# Side-chain edits in a minibinder against a Virgibacillus cytosolic protein

The target is a cytosolic protein from Virgibacillus.

Target sequence: MKTMYDIQQFLRKYGTFIYTGNRLGDLQMMELEINELYELGFIENKTYMEAKMILKKEITSTLKQKKGSH

Starting binder sequence: MIFEIFLIFFYSGGLTDSKLRFFIRELRPQLDDDDKVLLYRLYRAAKRFLRAGDDPRRRAIYERLVIRLARRISRIIERRRRRRRQ

Here is the predicted structure of the unmutated complex.
């Protein structure tokens, strides 16, 4: 699991469709779903940690874009 | 059997988040990777039913989905048991 696309395809496989029109909200919901899948044993620890790092990076990037250039 | 135990809790109003998660964890190893997808969909449907509270429209939608998915999963597990005996 290396990209946001990989995470989205994985979540789609499990019937999760997160399209609220708010990117930050979508990313946070994706993180919650990844946590749930891991806690129930559907994701191995290595894959989970990789997904969490990617999602954290995207959330941070999205927050920086919201602040904008001043 | 696990299907019937789940339904007893589901219909009696005795299903809790912790019981639901326990049920899912017990069933997950009994399924192939492709069929595990259906089990997670059951989890989500049941969780949404629990969160629907007193909203009869949402409760009815998720109730029907839970029953449909639980029946599919029960049949998959039963068929796998029969194949293993051959």
């Amino acid at each position: 699991m290396k990209t946001m696309y990989d995470i989205q395809q994985f979540l789609r496989k499990y019937g999760t469709f997160i399209y609220t029109g708010n990117r930050l909200g979508d990313l946070q919901m994706m993180e919650l779903e990844i946590n749930e899948l891991y806690e129930l044993g559907f994701i191995e620890n290595k894959t989970y940690m990789e997904a969490k790092m990617i999602l954290k990076k995207e959330i941070t990037s999205t927050l920086k874009q919201k602040k904008g250039s001043h | 059997m696990i299907f019937e135990i789940f339904l007893i809790f589901f219909y009696s109003g005795g299903l809790t988040d912790s019981k639901l998660r326990f049920f899912i964890r017990e069933l997950r190893p009994q399924l192939d990777d492709d069929d595990k997808v259906l089990l997670y969909r059951l989890y989500r449907a049941a969780k949404r039913f629990l969160r629907a509270g007193d909203d009869p429209r949402r409760r009815a939608i998720y109730e029907r989905l839970v029953i449909r998915l639980a029946r599919r999963i029960s049949r998959i597990i039963e068929r796998r048991r029969r194949r293993r005996r051959q």

Every structure here is modeled, and every outcome is a prediction drawn from the modeled interface rather than a measurement.

## Step 1: Positions 25 and 28

Changing the binder's R to H at position 25 and R to Q at position 28 decreases predicted affinity. In the starting design, these helix 2 arginines hydrogen-bond to the target backbone, R25 at E39 and R28 at G41. Shorter side chains may fall short, but the variant cannot be placed reliably, and the starting design remains the current lead.

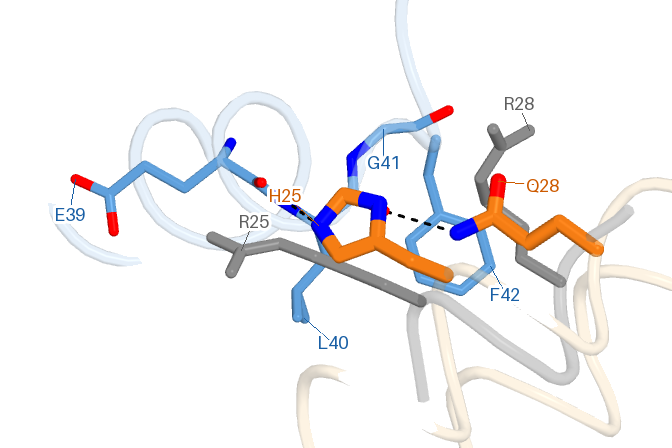
R to H at 25 and R to Q at 28 beside target E39, L40, G41 and F42, with old side chains gray, new ones orange and target residues blue. Dashes in these pictures mark polar contacts in a single prediction; the discussion ignores those that don't recur across predictions.

## Step 2: Positions 44 and 47

With R to W at position 44 and K to T at position 47, predicted affinity decreases sharply. In helix 3, the binder's R44 hydrogen-bonds to target T16 and the G15 backbone, while K47 forms a salt bridge with target E36. The variant's placement is uncertain, but losing positive charge near an acidic surface is a plausible cost.

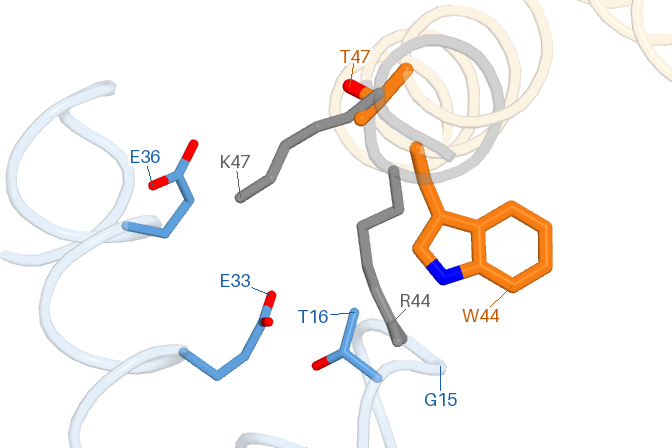
R to W at 44 and K to T at 47, with target G15, T16, E33 and E36.

## Step 3: Positions 41 and 47

R to W at position 41, paired with K to L at position 47, also brings a large decrease in predicted affinity. The binder's R41 only grazes target Y14 and G15. No dependable complex emerges, though this step and the last both remove the lysine that pairs with target E36, which suggests that its charge matters.

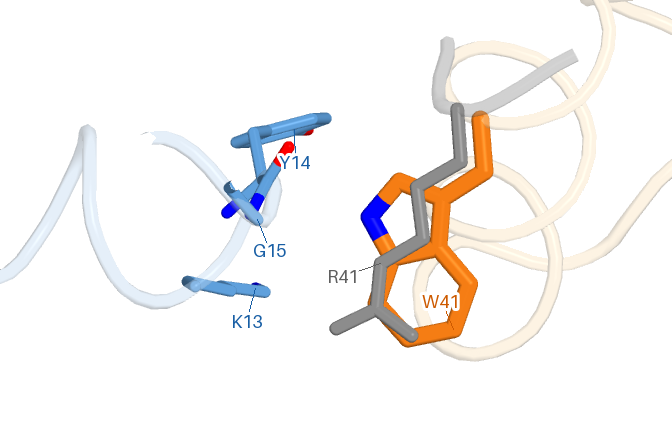
R to W at 41, with target K13, Y14 and G15.

## Step 4: Positions 24 and 43

Predicted affinity decreases steeply after I to L at position 24 and Y to K at position 43. The binder's I24 rests against target L40 and F42, and Y43 covers L40 while hydrogen-bonding to E36. Lysine could complement that glutamate but lacks the ring's broad surface. With the binding mode unresolved, either edit could be responsible.

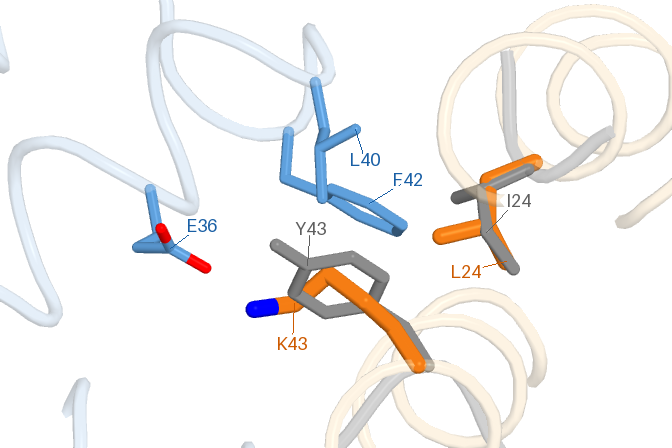
I to L at 24 and Y to K at 43, overlaid on the earlier design's pose, with target E36, L40 and F42.

## Step 5: Positions 36 and 39

The edits K to Y at position 36 and L to I at position 39 greatly decrease predicted affinity. Both original binder side chains lie against target F42. A bulky ring or a branch nearer the backbone might spoil that fit, although the model is too uncertain to show it.

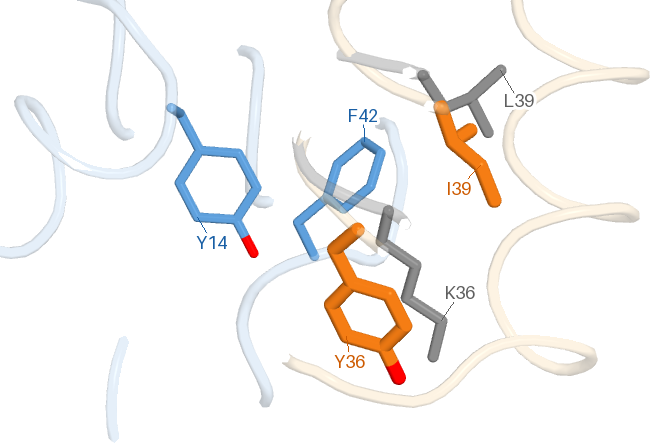
K to Y at 36 and L to I at 39, with target Y14 and F42.

## Step 6: Positions 28 and 44

A large decrease in predicted affinity follows R to M at position 28 and R to Y at position 44. Methionine cannot reproduce the arginine's hydrogen bond to target G41, and tyrosine removes a positive charge near the target's glutamates. The variant has no trustworthy pose to help separate these effects.

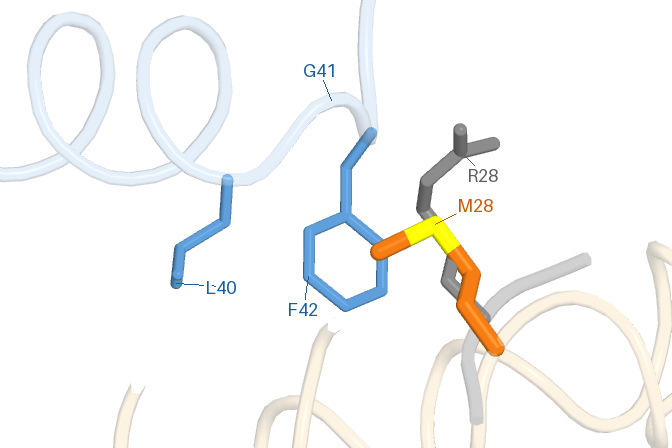
R to M at 28, with target L40, G41 and F42.

## Step 7: Positions 40 and 44

With Y to W at position 40 and R to K at position 44, predicted affinity increases. The binder's W40 keeps the tyrosine's contacts with target Y14, L37, L40 and F42, still hydrogen-bonds to E33, and also reaches E36. K44 trades hydrogen bonds at target G15 and T16 for salt bridges with E33 and E36.

A broader ring on the hydrophobic patch and better charge pairing beside it could each contribute. Both edits enter the current lead.

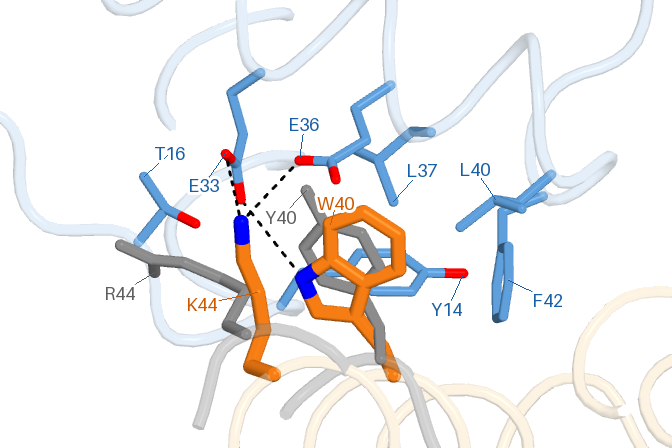
Y to W at 40 and R to K at 44, with target Y14, T16, E33, E36, L37, L40 and F42.

## Step 8: Positions 24 and 25

Introducing I to F at position 24 and R to Y at position 25 decreases predicted affinity substantially. Both original binder residues touch target L40, and I24 also meets F42. Neighboring aromatic rings may crowd this patch, but the variant has no reliable placement to confirm it.

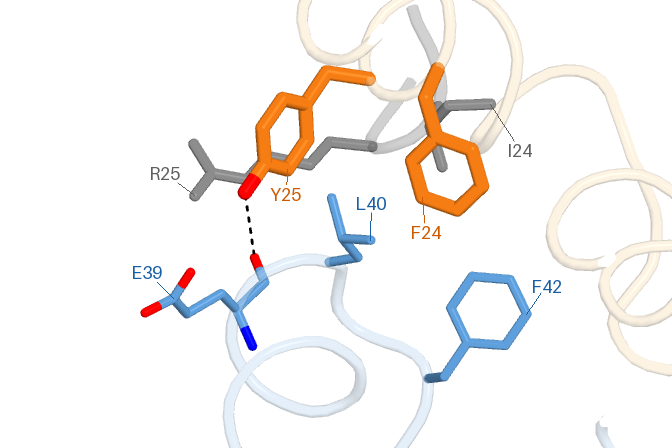
I to F at 24 and R to Y at 25, with target E39, L40 and F42.

## Step 9: Positions 25 and 28

Predicted affinity decreases with R to Q at position 25 and R to H at position 28. The binder's Q25 still touches target L40, and H28 preserves the G41 backbone hydrogen bond and the contacts with G41 and F42. The contacts therefore do not explain the loss, though reduced positive charge might.

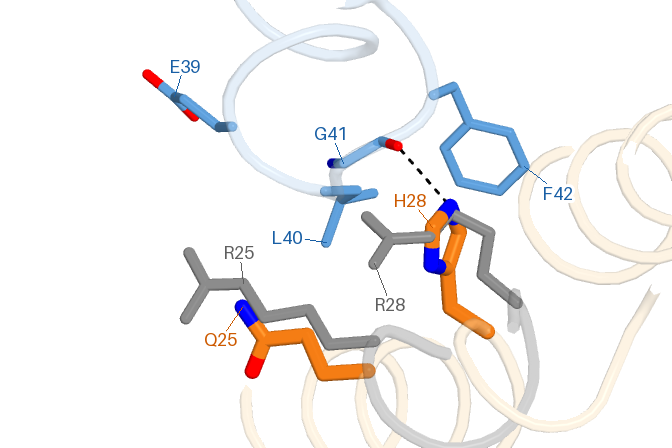
R to Q at 25 and R to H at 28, with target E39, L40, G41 and F42.

## Step 10: Positions 28 and 44

R to K at position 28 and K to L at position 44 together produce a steep decrease in predicted affinity. The first edit conserves charge, whereas the second removes the binder's ability to pair with target E33 and E36 from position 44. That makes leucine the likelier cause, although the variant's pose is uncertain.

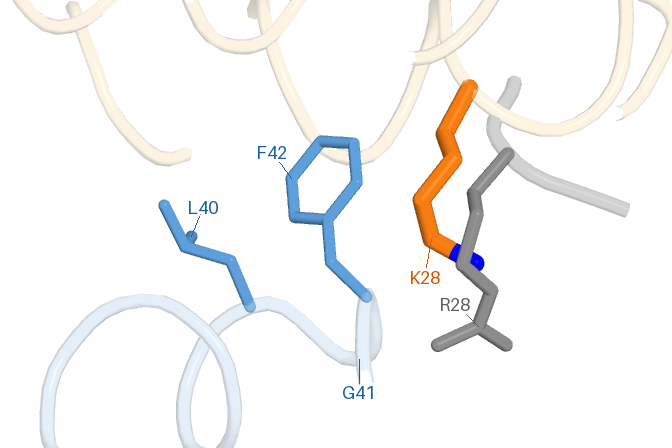
R to K at 28, with target L40, G41 and F42.

## Step 11: Positions 5 and 28

Combining I to Q at position 5 with R to V at position 28 increases predicted affinity. Position 5, in helix 1, makes no lasting target contact in either form. The binder's V28 gives up target G41 but stays against F42, and W40 gains packing against target E33.

The hydrogen bond to G41 thus appears dispensable. A compact hydrophobic group may suit F42, but an indirect effect of Q5 is also possible. The current lead takes both edits.

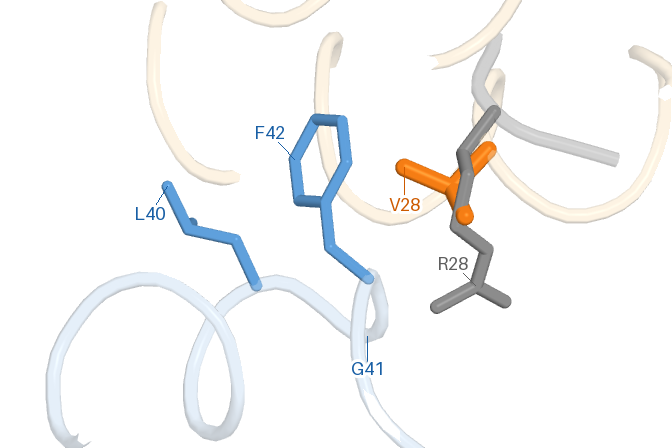
R to V at 28, with target L40, G41 and F42.

## Step 12: Positions 22 and 41

For F to D at position 22 with R to Q at position 41, predicted affinity decreases. The binder's Q41 gains a hydrogen bond to the backbone of target Y14, while neither residue at 22 engages the target steadily. The contacts leave the decrease unexplained; aspartate may destabilize helix 2 or be repelled by the acidic target surface.

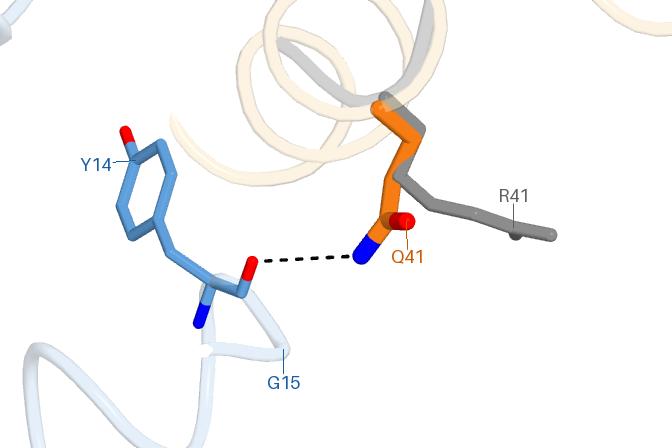
R to Q at 41, with target Y14 and G15.

## Step 13: Positions 33 and 47

D to W at position 33 and K to R at position 47 decrease predicted affinity. The binder's D33 only brushes target K13 and Y14, whereas W33 lies against F10 and K13. R47 keeps the salt bridge with target E36. Added contact brings no net benefit here, and the cause of the loss is not evident.

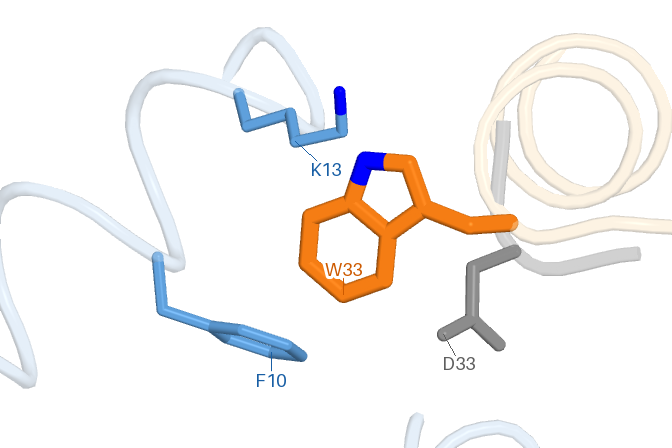
D to W at 33, with target F10 and K13.

## Step 14: Positions 25 and 44

Predicted affinity decreases when R to H at position 25 accompanies K to N at position 44. The binder's H25 still touches target L40 but loses the hydrogen bond that R25 makes to the E39 backbone. Short, neutral N44 loses the salt bridges with target E33 and E36. Both positions seem to benefit from reach and positive charge.

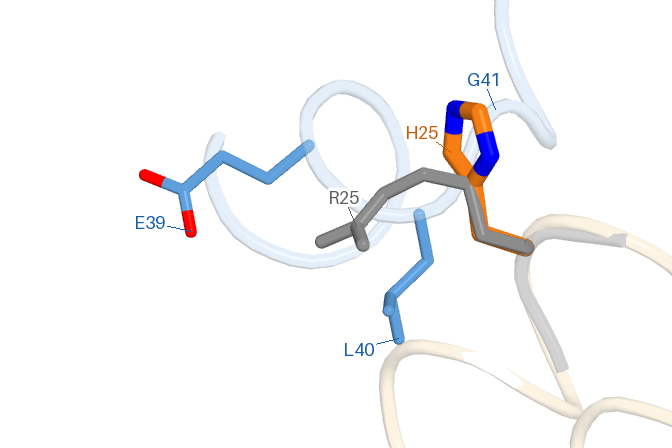
R to H at 25, with target E39, L40 and G41.

## Step 15: Positions 24 and 40

The pairing of I to Y at position 24 and W to F at position 40 decreases predicted affinity sharply, leaving the binding mode unresolved. Phenylalanine cannot donate the hydrogen bond that both tyrosine and tryptophan at 40 offer target E33. Tyrosine at 24 may also fit poorly against target L40 and F42.

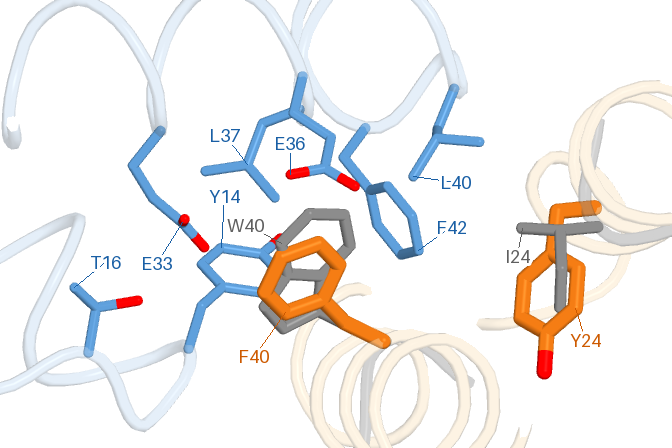
I to Y at 24 and W to F at 40, with target Y14, T16, E33, E36, L37, L40 and F42.

## Step 16: Positions 37 and 41

An increase in predicted affinity follows V to P at position 37 and R to Q at position 41. The binder's P37 keeps valine's contacts with target K13 and Y14, and its rigid ring may be tolerated this early in helix 3. Q41 again hydrogen-bonds to the target's Y14 backbone, where R41 has no stable contact.

The same bond appears in step 12, hinting that D22 causes that loss, although glutamine is never tested alone. Both edits join the current lead.

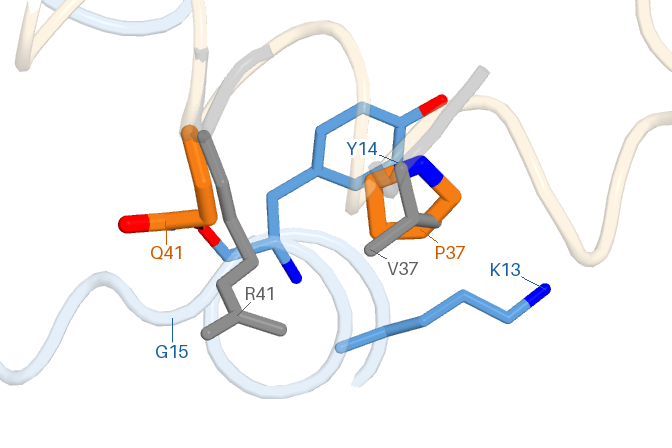
V to P at 37 and R to Q at 41, with target K13, Y14 and G15.

## Step 17: Positions 21 and 77

R to K at position 21 and I to L at position 77 leave predicted affinity essentially unchanged. The binder's K21 retains the salt bridge with target E39 and the contact with L40 but loses E36. Position 77, in helix 4, has no persistent target contact. The bridge from 21 to E36 seems expendable, and the current lead stays as it is.

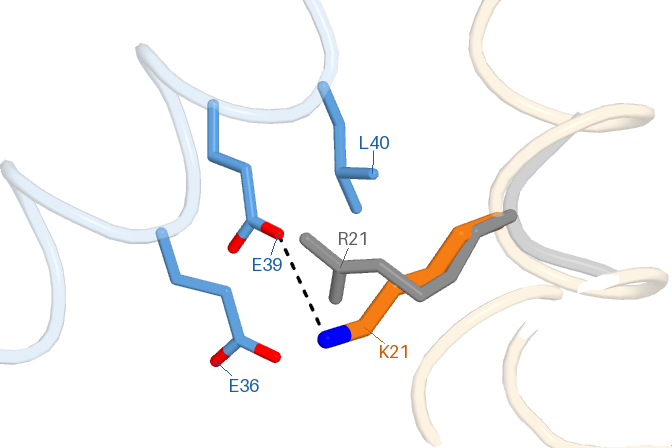
R to K at 21, with target E36, E39 and L40.

## Step 18: Positions 25 and 37

With R to Y at position 25 and P to E at position 37, predicted affinity decreases greatly. The binder's Y25 touches target L40 and G41 but loses the E39 backbone hydrogen bond. E37 still contacts target K13 and Y14, without forming a salt bridge. The lost bond and a more negative binder may both count against the variant.

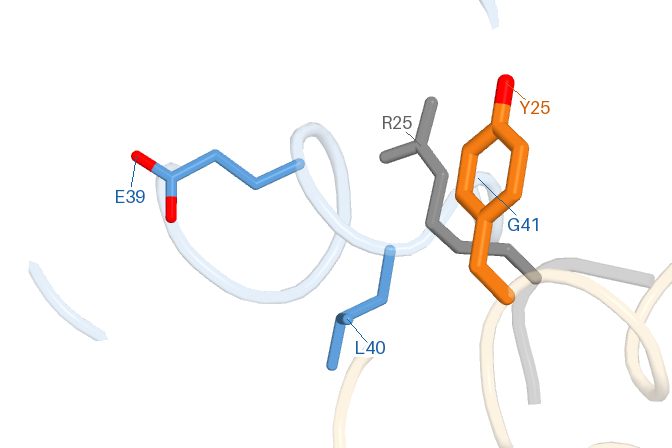
R to Y at 25, with target E39, L40 and G41.

## What the target favors

The best design is the lead from step 16, with predicted affinity far above the start and a confidently modeled interface. It carries Q5, V28, P37, W40, Q41 and K44.

Final binder sequence: MIFEQFLIFFYSGGLTDSKLRFFIRELVPQLDDDDKPLLWQLYKAAKRFLRAGDDPRRRAIYERLVIRLARRISRIIERRRRRRRQ

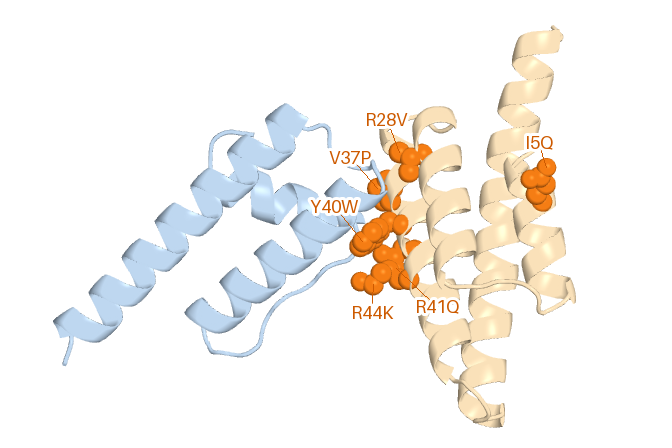
The final complex, with the target pale blue, the binder pale orange and side chains that differ from the start as orange spheres.

The predictions favor close hydrophobic cover of target Y14, L37, L40 and F42. At its center, binder position 40 suits a large ring that can also hydrogen-bond to target E33. Around it, the binder's I24, V28, L39 and K36 meet F42, P37 meets Y14, and Y43 covers L40 while bonding to E36.

They also favor long, positive side chains facing the target's glutamates: R or K at 21 for E39, K44 for E33, and K47 for E36. The binder's R25 and Q41 add hydrogen bonds to the target backbone at E39 and Y14.

The predictions argue against neutral residues at binder positions 25, 44 and 47, aromatic rings at 24, and acidic residues at 22 and 37. Because every edit comes paired with another, these preferences remain inferences.